The target is a bacterial DUF3574 domain-containing protein.

Target sequence: MKEYDVFIPLYYNDGKPVEASKFQDLQSRLLEQFEGLTYFPQPNKGFWKFGDMSYQDEIVIYRVISQDPAGARDFLVKLKAWLREQFKQKEILIIEREIGVL

Starting binder sequence: NHHHHHMSEAAKARQIALLEENQAPFGRMHAEHMKDFDENEDSGLSPEERAEIRQERYQFNAEMDQYFEQNIAKVKAMQ

Structure prediction before any mutation:
């Protein structure tokens, strides 16, 4: 079973907010593919650094869980391309991790 | 139980809880972002650009707040 965190900026690089309708679209896409969101992120923050990327308190994190990693990866690769275009980002961070259910 | 654009009762409850749990925290996050924005005098933005972005961010928060309310109501009304 895999868990995914999708890191989403609230603002474009010029500081203008991303249109609220795009967050609605993102949530709908995630709910259609994954039977629910585990987390709609709050501004509790650390500073995350991953490779050459840094993440700060101007993001939200969408968390989903899947028992079908092949299907989830296929969907999330396509979603990442859509996110890069819609949010005007060169990179969108998605973290995959293995989890166990007790 | 798979649904076809309609949610199970469990999924509806989860979606409502998610929306309700995050509406006020999102508003507080926006307030913190605006405090940081207003305190950043060295942004490189013109006064006109700052005023425009400031107005757009408040409008964005109002739109996201409506998003939470509208989606809660829609989920509650689903069969």

All structures and binding outcomes here are computational predictions, and none has been measured.

## Design 1

Q: What do N22G and E32P, both in the binder's first helix, do to the starting design?

A: Computed binding goes down sharply, and the model finds no reliable placement for the binder. N22 rested against the target's F40, and glycine has no side chain to offer there. Binder E32 had no steady contact, but proline cannot donate a helical backbone hydrogen bond. Either substitution could destabilize the helix.

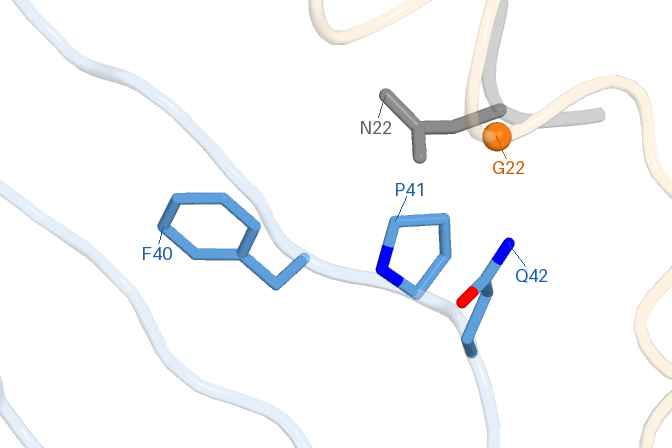
N22G near target F40, P41 and Q42, with the old side chain gray, the new one orange and target residues blue. Only one of the repeated predictions is pictured each time, with dashes for its possible hydrogen bonds; a bond that most other predictions lack is treated as absent in the text.

## Design 2

Q: How does the starting design respond to Q15F in the first helix, with E52A and E56K in the second?

A: It becomes a much poorer predicted binder, with no dependable bound structure. Binder E52 and E56 both formed salt bridges to target K16. Alanine removes one negative charge and lysine reverses the other, plausibly turning attraction into repulsion. Q15 had no steady contact, though its bulky replacement may also contribute.

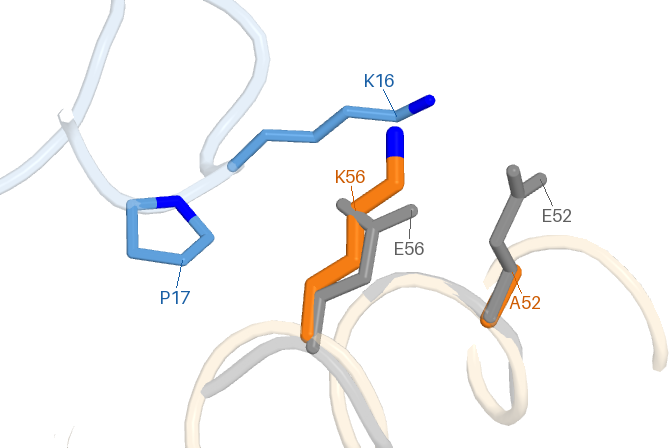
E56K and E52A near target K16 and P17, with the variant overlaid on the earlier design's pose.

## Design 3

Q: What follows from one substitution in each helix, N22D and Y67V?

A: Computed binding goes up, and this becomes the running best, carrying both substitutions forward. Binder residue 22 moves from target F40 to Y39. At 67, tyrosine lay against target Q24 and hydrogen bonded to Q27, while valine sits against A20 and Q24. Binder F26, M29 and E32 also gain contacts with target Y39, Q42 and P43, respectively. The smaller valine may let the helices settle more snugly, but neither substitution is tested alone.

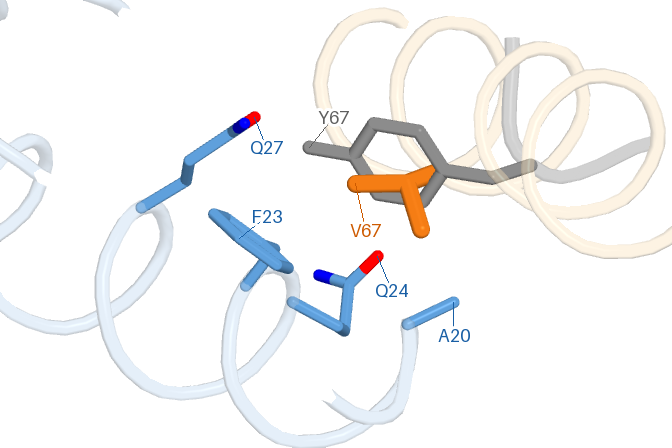
Y67V beside target A20, F23, Q24 and Q27.

## Design 4

Q: How does the running best fare with E32P in the first helix and F60H and K74Y in the second?

A: The result is expected to be a far weaker binder, and its placement is uncertain. Binder F60 filled a largely hydrophobic patch formed by target L10, Y11, P17, A20 and F23, which probably suits polar histidine less well. Tyrosine cannot keep K74's salt bridge to target E32. The binder's own E32, which touched target P43, again becomes a helix-disrupting proline, so there are several possible causes.

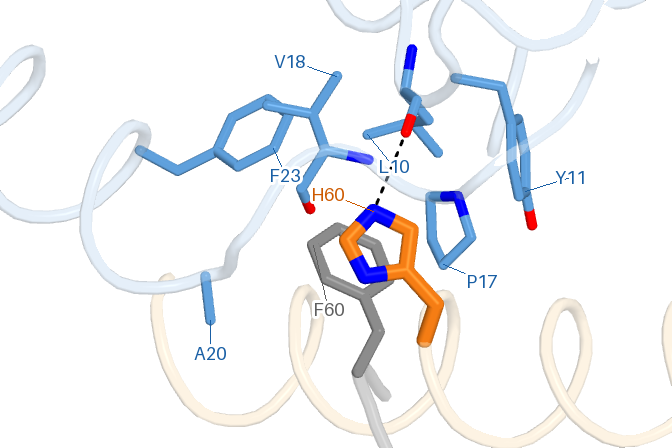
F60H among target L10, Y11, P17, V18, A20 and F23.

## Design 5

Q: What happens when the binder takes E32R and F60Y?

A: It scores far below the running best in the prediction. Tyrosine at 60 hydrogen bonds to the backbone of target L10 and V18, but no longer reaches A20 or F23. Arginine at 32 trades target P43 for a salt bridge with D57, and binder H33 shifts its hydrogen bond from the backbone of target Q42 to that of D57. The new polar bonds apparently do not make up for the packing they displace.

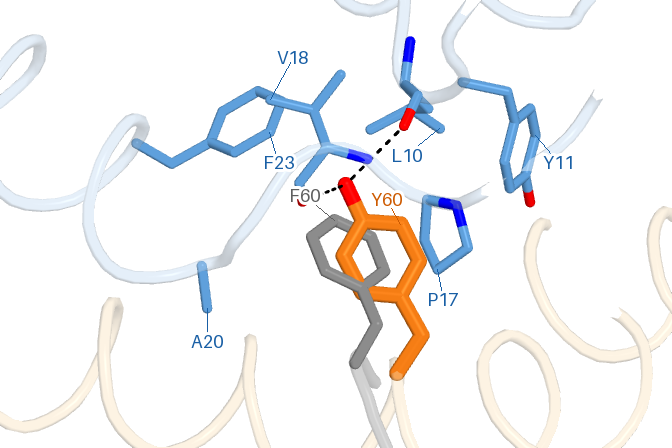
F60Y among target L10, Y11, P17, V18, A20 and F23.

## Design 6

Q: What is the effect of placing acidic residues in both helices with E32D and V67E?

A: Computed binding goes down. The shorter aspartate at 32 loses target P43. Glutamate at 67 hydrogen bonds to the backbone of target Q24 but gives up A20, a nonpolar neighbor likely better matched by valine. Elsewhere, binder H33 loses its bond to target Q42, and binder I53 and N71 lose contact with target G15 and L31, respectively.

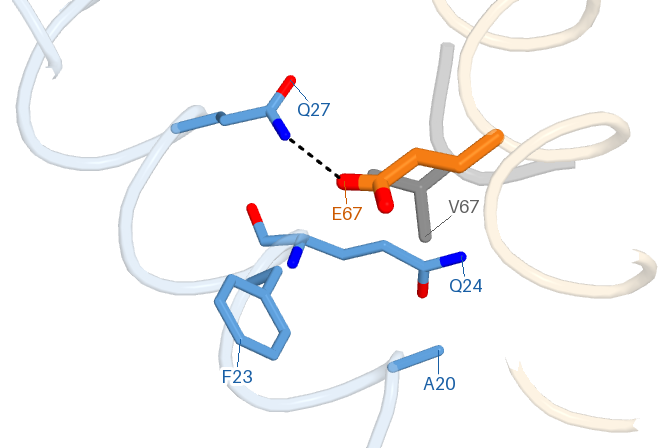
V67E beside target A20, F23, Q24 and Q27.

## Design 7

Q: How do P25L and H33W, both in the first helix, change the prediction?

A: The design is a much poorer predicted binder, without a trustworthy docked arrangement. Binder H33 hydrogen bonded to target Y11 and the Q42 backbone while nestling against P43 and E58. Tryptophan is larger and cannot reproduce histidine's bonding geometry, so it may not fit. Leucine also adds bulk where binder P25 met target P41.

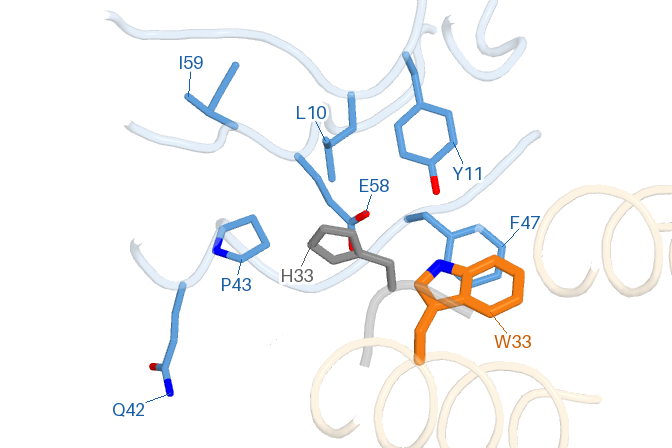
H33W near target L10, Y11, Q42, P43, F47, E58 and I59.

## Design 8

Q: What comes of changing two charges on the first helix with Q15E and E32K?

A: This is expected to be a weaker binder than the running best. There, binder Q15 lies against target L31 and L37 and hydrogen bonds to the L37 backbone, whereas glutamate only grazes that area. Lysine at 32, like arginine earlier, leaves target P43 for a salt bridge with D57. Binder H33 again switches from target Q42 to D57, and binder D36 ends up near D57 too, where the like charges may repel.

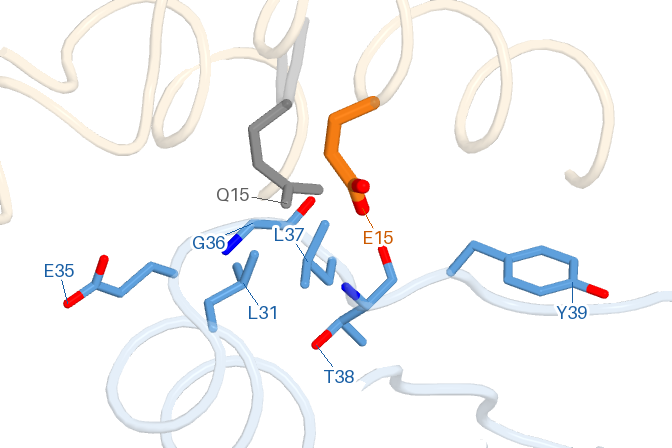
Q15E near target L31, E35, G36, L37, T38 and Y39.

## Design 9

Q: What results from H3Q in the N-terminal tail, F26A in the first helix and N71Y in the second?

A: Computed binding falls. Binder F26 covered target L10 and Y39, while alanine reaches only P41, probably leaving hydrophobic surface unfilled. Tyrosine at 71 gives up asparagine's hydrogen bond to target Q27, keeps L31, and adds packing and a backbone hydrogen bond at L37. Binder Q15 meanwhile loses target L31, and binder F60 loses A20. The previously unengaged position 3 just brushes target E35.

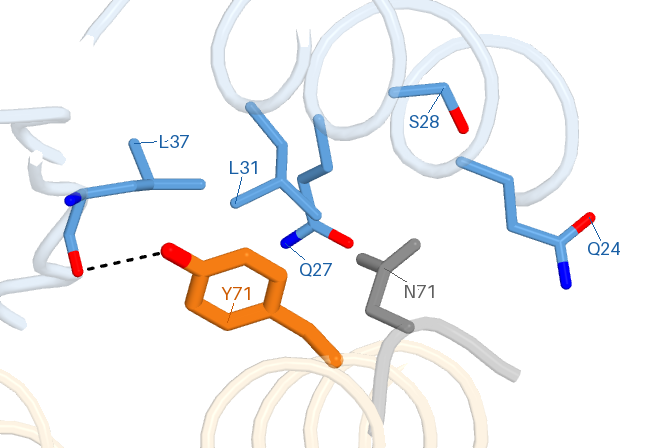
N71Y near target Q24, Q27, S28, L31 and L37.

## Design 10

Q: What do L18Q in the first helix, L45Y in the connecting loop and N71S in the second helix do together?

A: They give a better predicted binder, which becomes the running best with all three retained. Binder L18 only skimmed target L37 and T38, while glutamine settles against T38. Tyrosine at 45 turns a glancing contact with target D14 into packing and a backbone hydrogen bond. Serine at 71 keeps the bond to target Q27 but lets go of L31.

Firmer contacts at 18 and 45 may outweigh the losses, which include binder H33's packing with target Y11 and binder I53's with K16. The individual contributions remain unknown.

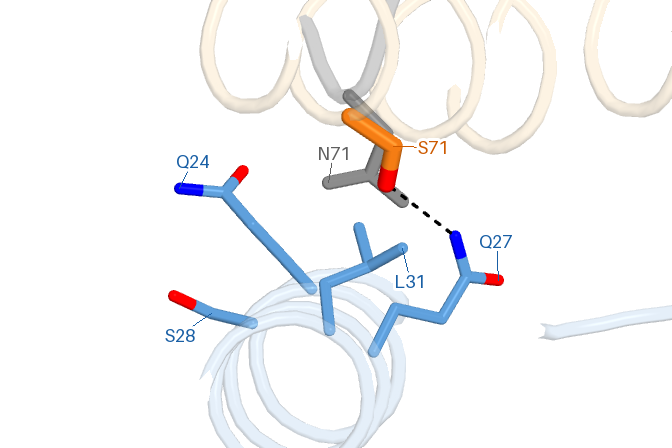
N71S near target Q24, Q27, S28 and L31.

## Design 11

Q: How does this running best respond to Q15L in the first helix and R57E in the second?

A: Computed binding drops steeply, and no convincing complex emerges. Binder R57 lay along target Y11 and P17 and hydrogen bonded to the G15 backbone. Glutamate is shorter, oppositely charged and unable to donate that bond. Leucine at 15 likewise lacks the amide that could bond to the backbone of target L37, so either loss may matter.

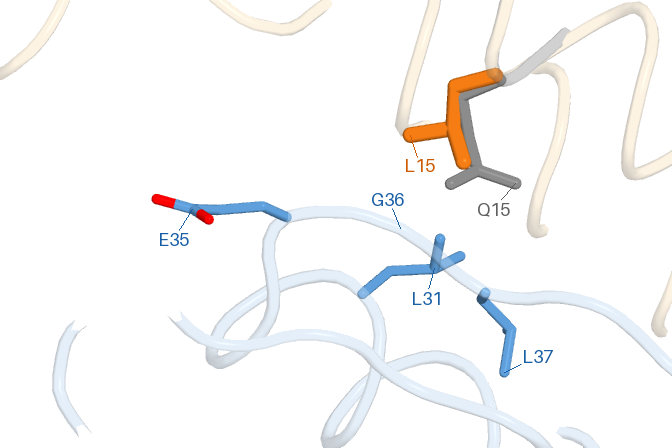
Q15L near target L31, E35, G36 and L37, with the variant overlaid on the earlier design's pose.

## Design 12

Q: What happens with D22H in the first helix and V75M near the end of the second?

A: Computed binding stays about the same, so the running best stands. Histidine at 22 touches target Y39 and F40 but lacks aspartate's hydrogen bond to the Y39 backbone. Methionine at 75 loses valine's contact with target L31. Binder H33 regains packing against target Y11, while binder F26, E32 and H33 lose their links to target Y39, P43 and Q42, respectively. The contacts do not explain why these losses cost so little.

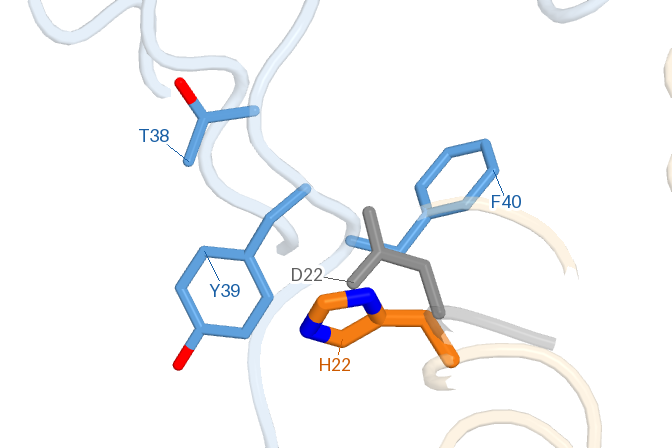
D22H beside target T38, Y39 and F40.

## Design 13

Q: What is the effect of Q15M and P25A, both in the first helix?

A: The prediction scores about level with the running best, and neither substitution is kept. Methionine at 15 leaves target L31 and L37 for E35, while alanine at 25 sits more firmly against target P41 than proline did. Q15's hydrogen bond thus appears dispensable, which points suspicion toward R57E in design 11 without proving it responsible.

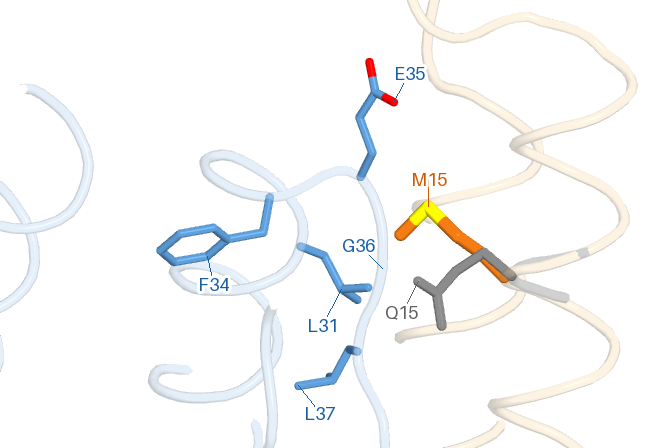
Q15M near target L31, F34, E35, G36 and L37.

## Design 14

Q: What follows from H3Y in the tail, together with H33F and D36N in the first helix?

A: The design is expected to be a much weaker binder, and the model cannot place it reliably. Phenylalanine keeps a ring at 33 but cannot form histidine's hydrogen bonds to target Y11 and Q42. Binder H3 had no steady partner and D36 only grazed target P43. This makes H33F the likeliest cause, consistent with the design containing H33W.

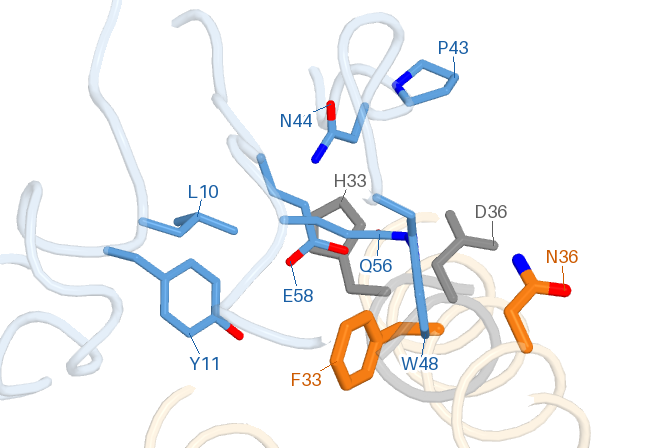
H33F and D36N near target L10, Y11, P43, N44, W48, Q56 and E58.

## Design 15

Q: How does the binder fare with N40D in the connecting loop and Q70D and K74M in the second helix?

A: Computed binding is essentially unchanged, and the running best remains. Binder position 40 has no steady contact either way, and the shorter aspartate at 70 loosens contact with target Q24. Methionine at 74 still lies against target S28 and E32, but loses L31 and the salt bridge to E32. That bridge seems to contribute little.

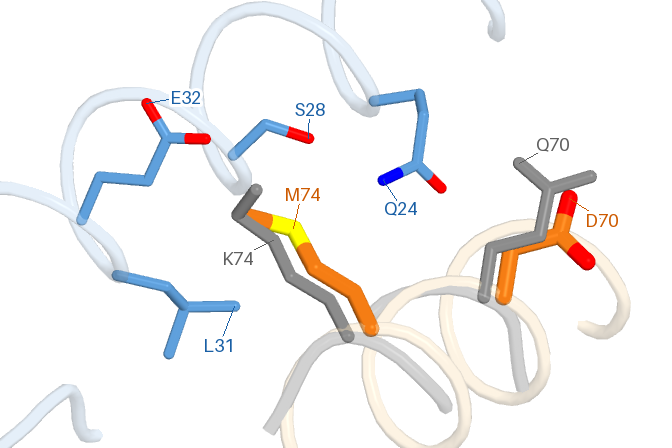
K74M and Q70D near target Q24, S28, L31 and E32.

## Design 16

Q: What do M7L in the tail and P25A in the first helix change?

A: This is about as good a predicted binder as the running best, which it does not replace. Binder position 7 stays unengaged, and alanine at 25 touches target P41 as lightly as proline. Binder D36 gains a salt bridge to target K45 while binder H33 loses its bond to target Q42, changes that may offset each other.

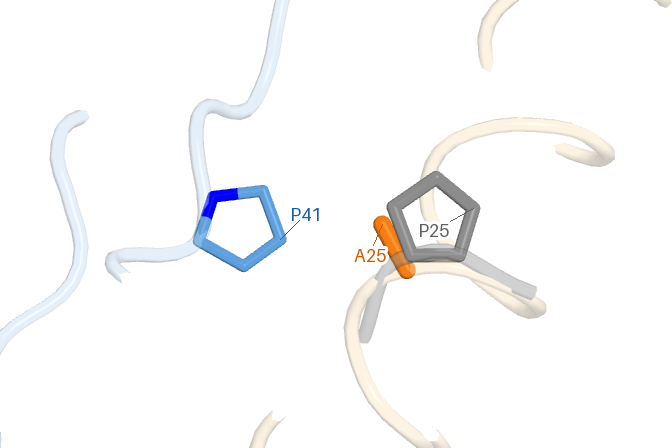
P25A beside target P41.

## What the predictions favor

The overall best is design 10, which carries L18Q, N22D, L45Y, Y67V and N71S. It is a far better predicted binder than the starting design, with a confidently modelled interface.

Final binder sequence: NHHHHHMSEAAKARQIAQLEEDQAPFGRMHAEHMKDFDENEDSGYSPEERAEIRQERYQFNAEMDQVFEQSIAKVKAMQ

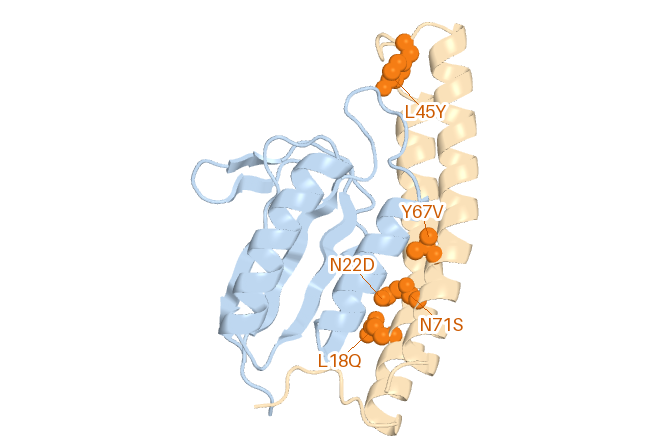
The final complex, with the target pale blue, the binder pale orange and side chains that differ from the start as orange spheres.

Because substitutions came in groups, preferences at single positions are inferences. The predictions favor a hydrophobic center, with binder F26 and M29 over target L10 and V60, and binder F60, M64 and a compact V67 around target A20 and F23.

Around it, they favor well-placed polar groups: binder H33 at target Y11, R57 at the G15 backbone, and acidic E52 and E56 beside K16. The improved designs add binder D22 at target Y39, Q18 at T38, Y45 at D14 and a small S71 that preserves the bond to Q27. Binder position 32 does best as glutamate and 25 as proline or alanine, while 7, 40, 70, 74 and 75 tolerate the replacements tried.

The predictions argue against new glycine or proline within the first helix, a small residue at 26, polar groups at 60, charge at 67, larger aromatics at 33, and charge reversals at 32, 56 or 57. A new hydrogen bond or salt bridge is not favored when it comes at the cost of the central packing.